User: A phenylalanine flanked by lysines marks one strand of this site on 50S ribosomal protein L19 from Candidatus Roizmanbacteria. The binder is an antibody Fv, numbered sequentially along each chain.

Target: MANHIIVKDVDCKIGDTIKISYSFKEGDKFKKQIFQGILLAIKGEGNNRMITVRKLSHDNLGIERIFPVISPFIESVTVVKHGVVRRSKLYFIRKLSESELRDRLT

Starting binder: VH: DVQLQQSGAELVRPGASVKLSCKASGYLFRLFAIHWVKQTPVHGLEWIGAINAGSGWNAYSQKFKGKATKTADKSSSTAYMELRSLTSEDSAVYYCTIKDPLIDALDYWGQGTLVTVSS VL: DIVMTQSPKSMSMSVGERVTLSCKASENVDNALSWYQQKPEQSPKLLIYGASNRFTGVPDRFTGSGSATDFTLTLSSVQAEDLADYYCGQNLYRPYTFGAGTKLELK

Structure prediction before any mutation:
């Protein structure tokens, strides 16, 4: 399992807080969307690579989104904060309640 | 310091093409989208489109699709916009500006390039 | 396209007066609204982003407020250097669109 990945010329590491700005078509309009969260997983190879990003919602629910690394709809990727999360801490993070995770990472 | 240096004023004939440049410094060019904005007294500020050389993202206002072509050169940190088939309606000041992804706003603007189309 | 309607078109004010500028969007733009200042023969300068956040170096007398469709820019005490055109712009939907501007003149 890769520990880091270049996404749109930005070096992202598992555990980093990243901000993804992208657009999607809603009806006949393009709407901008920003998703900020922790890079949890990197999957696939070559042009089929995907990243999983997780953030907490206001209702203490975790929201995960999966982004194709080569998606033409991604406008930019920004590393907001570098994390110091090892593989064992990934397992640990997934065991935490949403409240506990928010306290440790926000 | 973030700076956007635009190419000099252009006086061109109808039907010709012009290629405007916007050289960026003081930030990592591949991380920020360059946006292009047209300004005239009649129509005010009009968004033309944007390009992010790092992500490959490229977007146009439908009004300017076919009129404007944007490119970017990462090695020189320069964005370009070519305007084709010029008419008097293309006479304007053209700005390049950066969208800062952290604040999601157009925070630094070039000085503008005046394009005058006359016979 | 989302239409951004600014009012008033222009106003004349004395130094020290409180000024409120209006910007209304034809559709909900959440907080994706910026305010710009443009002085004569200069490029636009960002004042406010995200409806209410002052950009770096912008004086405290500038305050942005509002959300969704109704936005305001307030100058608590107008100064001579505030003579300019003021524009709002939305960047939630493509194409990004700007208001026609408000000209602030000093008496």
């Amino acid at each position: 399992m890769a520990n880091h990945i270049i996404v749109k010329d930005v070096d992202c590491k598992i555990g980093d807080t990243i901000k993804i700005s992208y657009s999607f078509k809603e009806g006949d309009k393009f709407k901008k969307q920003i998703f900020q969260g922790i890079l949890l997983a990197i999957k696939g190879e070559g042009n089929n690579r995907m990243i999983t990003v997780r953030k907490l919602s206001h209702d203490n629910l975790g929201i995960e989104r999966i982004f194709p690394v080569i998606s033409p709809f991604i406008e930019s990727v920004t590393v907001v904060k570098h994390g110091v999360v090892r593989r064992s801490k990934l397992y640990f993070i997934r065991k935490l309640s949403e409240s506990e995770l928010r306290d440790r990472l926000t | 310091d973030v700076q956007l240096q635009q190419s000099g004023a252009e006086l061109v004939r109808p039907g010709a093409s012009v290629k405007l440049s916007c050289k960026a410094s003081g930030y990592l060019f591949r991380l920020f989208a360059i946006h292009w904005v047209k300004q005239t007294p009649v129509h005010g500020l009009e968004w033309i489109g944007a390009i992010n050389a790092g992500s490959g993202w490229n977007a146009y206002s439908q009004k300017f699709k076919g009129k404007a072509t944007k490119t970017a050169d990462k090695s020189s940190s320069t964005a370009y916009m070519e305007l084709r088939s010029l008419t008097s309606e293309d006479s304007a000041v053209y700005y390049c500006t950066i969208k800062d992804p952290l604040i999601d706003a157009l925070d630094y603007w070039g000085q503008g390039t005046l394009v005058t189309v006359s016979s | 396209d989302i239409v951004m309607t600014q009012s008033p078109k222009s106003m004349s004010m004395s130094v020290g007066e409180r000024v409120t500028l209006s910007c209304k969007a034809s559709e909900n733009v959440d907080n994706a609204l910026s305010w710009y200042q443009q002085k004569p023969e200069q490029s636009p300068k960002l004042l406010i982003y995200g409806a209410s956040n002052r950009f770096t170096g912008v004086p405290d007398r500038f305050t942005g407020s509002g959300s969704a469709t109704d936005f305001t820019l307030t100058l608590s005490s107008v100064q001579a250097e505030d003579l300019a055109d003021y524009y709002c712009g939305q960047n939630l939907y493509r194409p990004y669109t700007f208001g026609a501007g408000t000209k602030l003149e000093l008496k």

Model: Every structure and binding effect here comes from prediction, not laboratory measurement. The light chain lies along target K29 to K32, while the heavy chain reaches target K8, D9, K19 and E75.

User: What is the expected outcome of heavy-chain S55F with light-chain Y93K and Y96F?

Model: Likely much impaired, with no reliable pose. S55 hydrogen-bonds to target K8 and the E75 backbone, where phenylalanine may be too bulky. Y93 packs against target K29 and K31, which could repel a lysine, while Y96 only grazes E75. The effects cannot be separated.

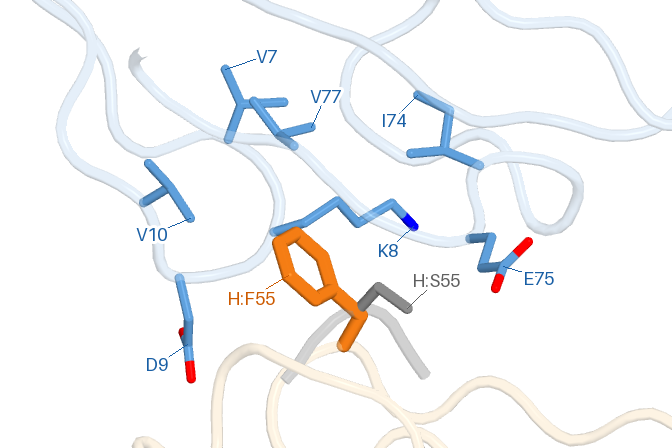
Heavy-chain S55F overlaid on the earlier pose near target K8 and E75, with the old side chain gray, the new orange and target residues blue. In every panel, a dashed line is a polar contact in that particular model; the text goes by what most predictions agree on, which may be fewer bonds.

User: Does light-chain Y93F alone cost any binding?

Model: Yes, the predicted loss is large, and the pose becomes uncertain. Phenylalanine keeps the ring that rests on target K29 and K31, so that packing does not explain it. The missing hydroxyl presumably matters.

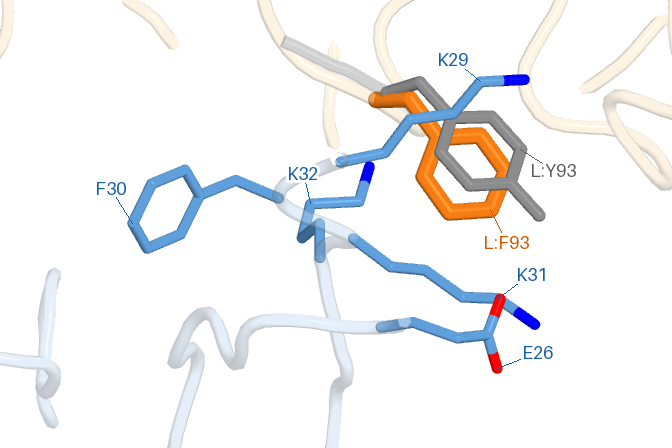
Light-chain Y93F overlaid on the earlier pose near target E26, K29 and K31.

User: What would you expect from light-chain N91S, Y93T and Y96F?

Model: Much weaker binding, probably, with no dependable placement. N91 hydrogen-bonds to target K32 through both backbone and side chain, and serine has less reach. Threonine has a hydroxyl but no ring to cover the target's lysines. Either could contribute, as could Y96F.

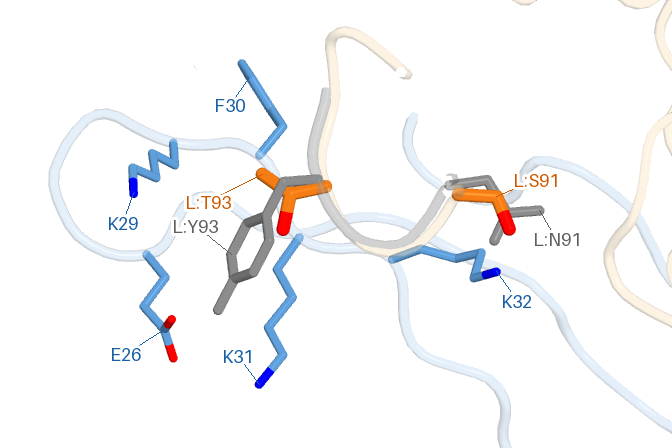
Light-chain Y93T and N91S overlaid on the earlier pose beside target K29 to K32.

User: Does the binder do better with heavy-chain S55N and P101N plus light-chain Y93F?

Model: No, it is predicted to bind far worse, without a trustworthy pose. P101 makes a backbone hydrogen bond to target K19, and asparagine could loosen that loop. But Y93F does comparable damage alone, so this step says little about either asparagine.

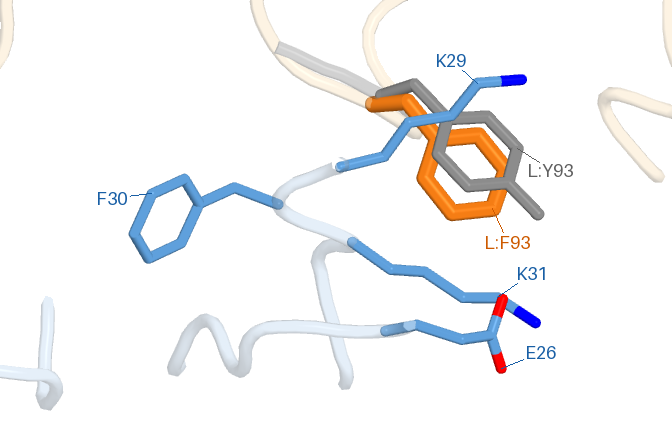
Light-chain Y93F overlaid on the earlier pose near target K29 and K31.

User: Which way does heavy-chain L102P shift affinity?

Model: Downward; affinity likely drops. Leucine packs against target T78, and its backbone hydrogen-bonds to K19. Proline, shorter and more rigid, merely brushes K19, which plausibly explains the decline. Heavy-chain R30 also loses its bond to the target D9 backbone.

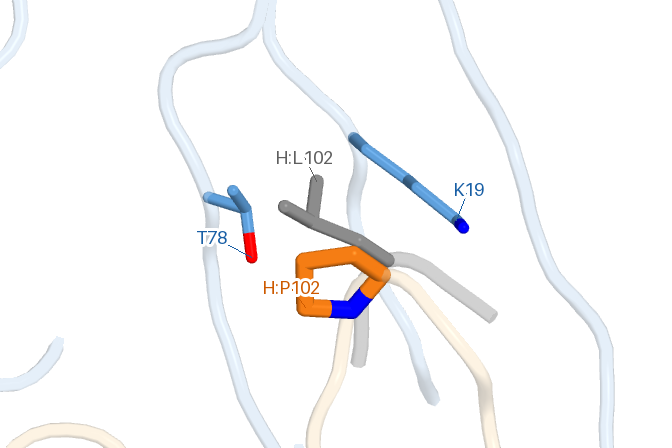
Heavy-chain L102P beside target K19 and T78.

User: How is light-chain L92F expected to compare with the best design so far?

Model: Likely far weaker, with the complex left unresolved. L92 rests against target K31 and pairs backbone to backbone with K32. A broad aromatic ring may not fit while the backbones stay that close.

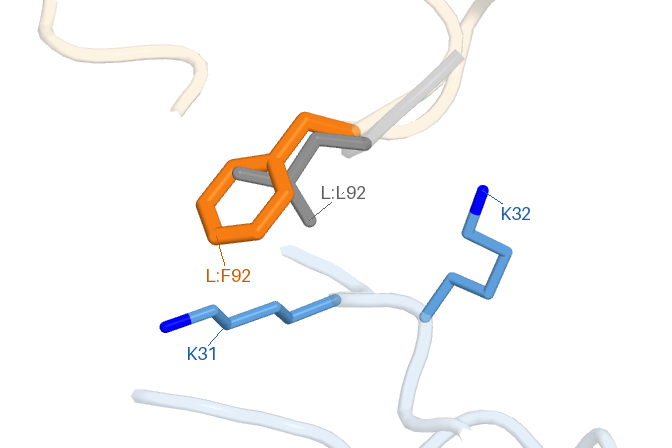
Light-chain L92F overlaid on the earlier pose beside target K31 and K32.

User: Is there a binding cost to heavy-chain S55G and W57I with light-chain Y96R?

Model: Yes, a large predicted one, and no convincing pose emerges. W57 covers target I74 and E75 with more surface than isoleucine offers. Glycine removes the S55 hydroxyl, and arginine adds positive charge near a lysine-rich strand. Any of these might be responsible.

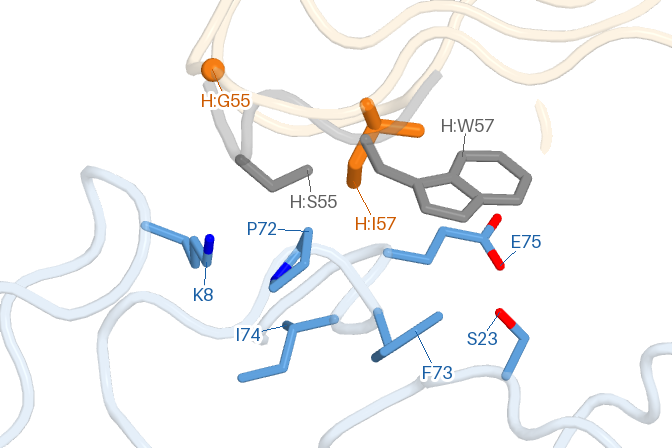
Heavy-chain W57I and S55G overlaid on the earlier pose near target K8, I74 and E75.

User: What should happen with heavy-chain A33S and K99T plus light-chain R94T?

Model: Expect roughly unchanged binding. S33 gains a hydrogen bond to target E75, which alanine hardly reaches. K99T gives up a salt bridge to E75 but removes a like charge near target K32. T94 keeps the backbone pairing with target F30, losing arginine's packing there and its bond to S23.

Elsewhere, light-chain Y96 gains a bond to target K32 as N91 loses its backbone bond there, and heavy-chain contacts with target D9 and I34 thin out. Gains and losses may cancel. The starting design stays the best so far.

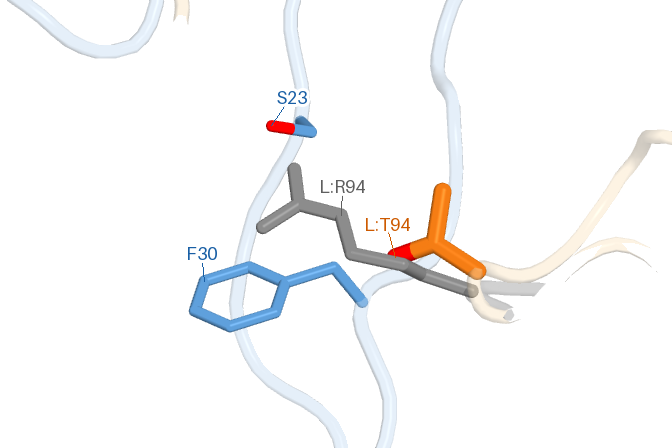
Light-chain R94T beside target S23 and F30.

User: Is binding better with heavy-chain R30K and P101F plus light-chain Y96R?

Model: No, much worse in the prediction, which cannot place the binder confidently. R30 packs on target D9 and bonds to its backbone, a geometry lysine may not reproduce. Phenylalanine could reshape the loop at target K19. Y96R appears in both this drop and an earlier one, but never alone.

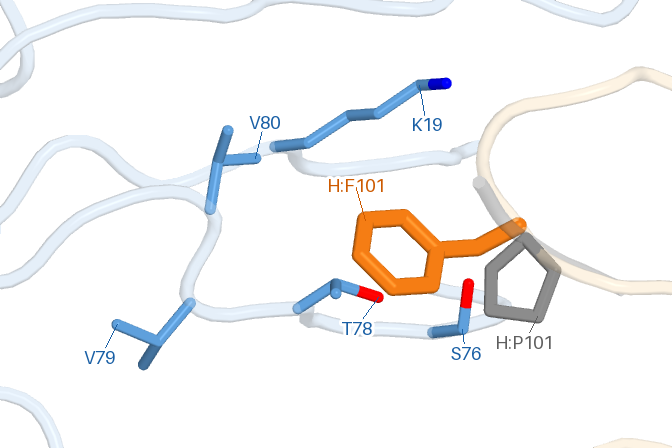
Heavy-chain P101F overlaid on the earlier pose near target K19 and T78.

User: Predict the direction of affinity with heavy-chain A33T.

Model: Upward; affinity likely rises, making this the best design so far. Where alanine just skims target E75, threonine hydrogen-bonds to it and packs against it. That apparently outweighs the lost bonds from heavy-chain R30 to target D9 and from the S55 backbone to target K8. Serine makes the hydrogen bond too, but its accompanying replacements prevent a clean comparison.

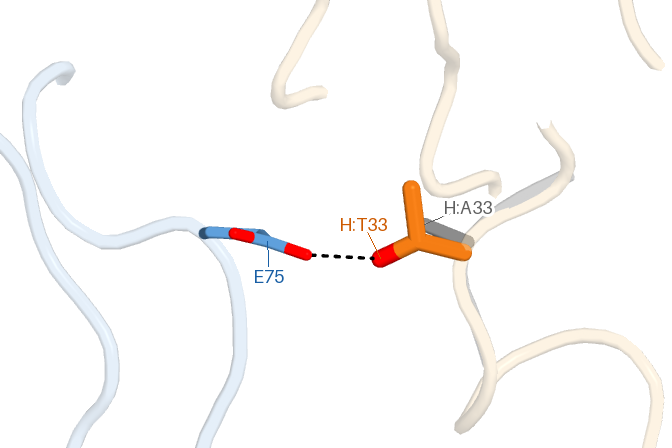
Heavy-chain A33T beside target E75, with the old binder overlaid on the new pose.

User: Building on that, what is the outlook for heavy-chain L28V, F32Y and T33R?

Model: Binding is likely severely impaired, and the pose is unreliable. L28 and F32 have no steady target contact, so suspicion falls on T33R, though it is not isolated. Arginine complements the charge of target E75 but may be too long for threonine's space.

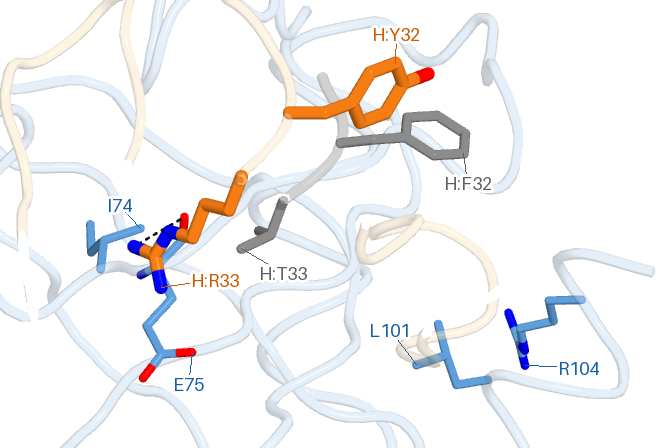
Heavy-chain T33R and F32Y near target I74 and E75.

User: Do heavy-chain N52L and D104G with light-chain Y93E cost anything?

Model: Yes, predicted binding falls sharply, leaving no credible pose. Leucine cannot replace N52's hydrogen bond to the target E75 backbone. Glycine removes D104's salt bridge to target K32 and packing on I34. Y93 now hydrogen-bonds to target E26, which glutamate could repel. That bond also suggests a role for tyrosine's hydroxyl.

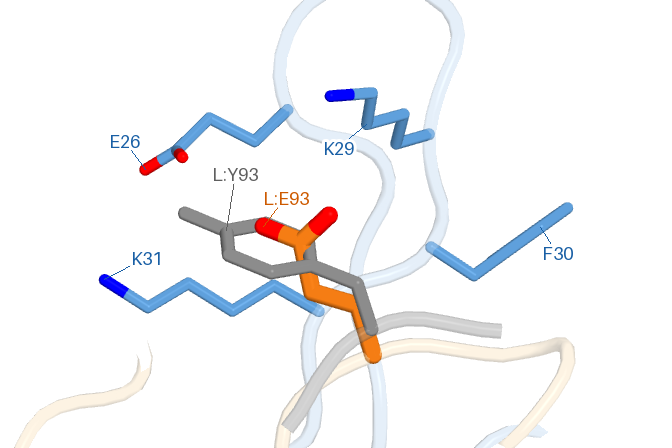
Light-chain Y93E overlaid on the earlier pose near target E26, K29 and K31.

User: What would you expect from heavy-chain I34M?

Model: About the same binding, probably. Neither side chain steadily touches the target, although heavy-chain R30 stops packing on target D9. The A33T design remains the best so far.

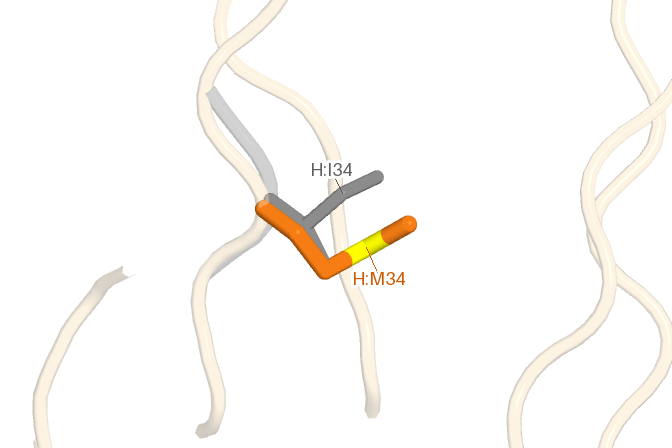
Heavy-chain I34M, with no target residue close enough to be drawn.

User: Does binding improve with heavy-chain L28I and K99L plus light-chain D30E?

Model: Yes, it is predicted to improve, and all three carry forward. The longer E30 forms a salt bridge with target K31, which aspartate scarcely reaches. L99 only grazes target K32 and E75, giving up both a possible repulsion and a salt bridge, as threonine does. I28 stays off the target.

Heavy-chain R30 regains its bond to the target D9 backbone, while light-chain N91 loses its side-chain bond to K32. Better charge matching is a plausible explanation, but no replacement can be credited alone.

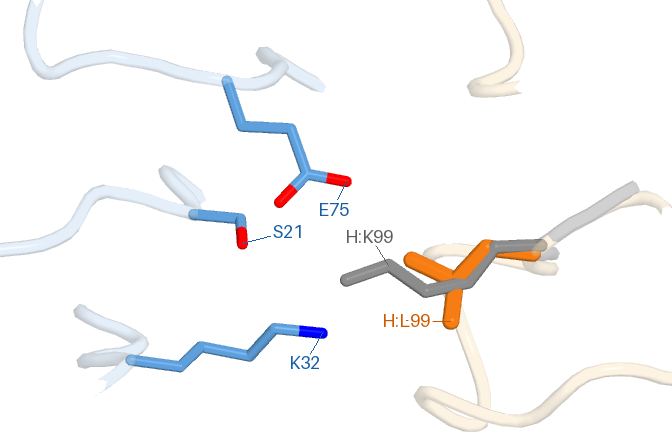
Heavy-chain K99L near target K32 and E75.

User: Where does affinity go with heavy-chain F32R and I34M plus light-chain L92I?

Model: Likely upward, and these replacements are kept. Isoleucine preserves leucine's packing on target K31 and backbone pairing with K32. Heavy-chain positions 32 and 34 make no lasting target contact before or after, and I34M alone looks neutral in the earlier step. The contacts do not explain this gain.

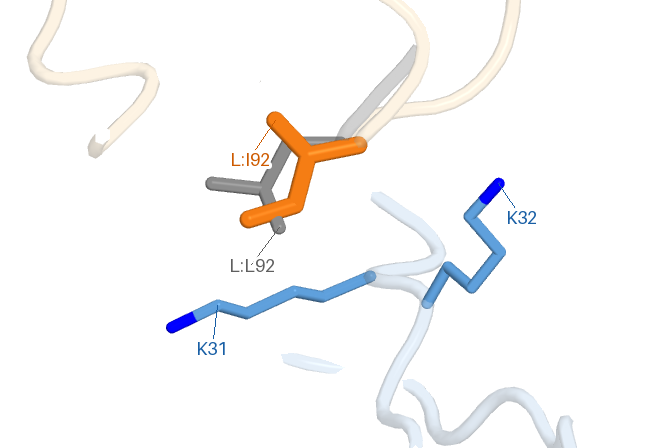
Light-chain L92I beside target K31 and K32.

User: Which design is best overall?

Model: This last one, with a confidently modelled interface and far better predicted binding than the start. It carries heavy-chain L28I, F32R, A33T, I34M and K99L, and light-chain D30E and L92I.

Final binder: VH: DVQLQQSGAELVRPGASVKLSCKASGYIFRLRTMHWVKQTPVHGLEWIGAINAGSGWNAYSQKFKGKATKTADKSSSTAYMELRSLTSEDSAVYYCTILDPLIDALDYWGQGTLVTVSS VL: DIVMTQSPKSMSMSVGERVTLSCKASENVENALSWYQQKPEQSPKLLIYGASNRFTGVPDRFTGSGSATDFTLTLSSVQAEDLADYYCGQNIYRPYTFGAGTKLELK

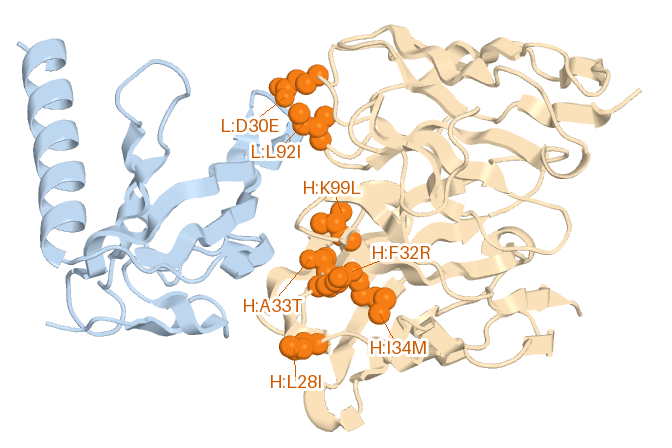
The final complex, with the target pale blue, the binder pale orange and side chains that differ from the start as orange spheres.

User: What does this target want from a binder?

Model: The predictions favor backbone pairing of light-chain 92 and 94 with target K32 and F30, an aliphatic side chain at 92 and tyrosine at 93. Acidic residues suit the target's lysines: light-chain E27 meets K29, light-chain E30 meets K31 and heavy-chain D104 meets K32.

On the heavy chain, they favor keeping R30 and K74 at target D9, S55 and W57 around E75, and P101 and L102 at K19. Small, polar threonine helps at 33, although its E75 contact is not evident in the final model, and 99 need not be charged.

The clearest things to avoid are phenylalanine at light-chain 92 or 93 and proline at heavy-chain 102. Arginine at heavy-chain 33 or light-chain 96 is also suspect, though seen only alongside other replacements.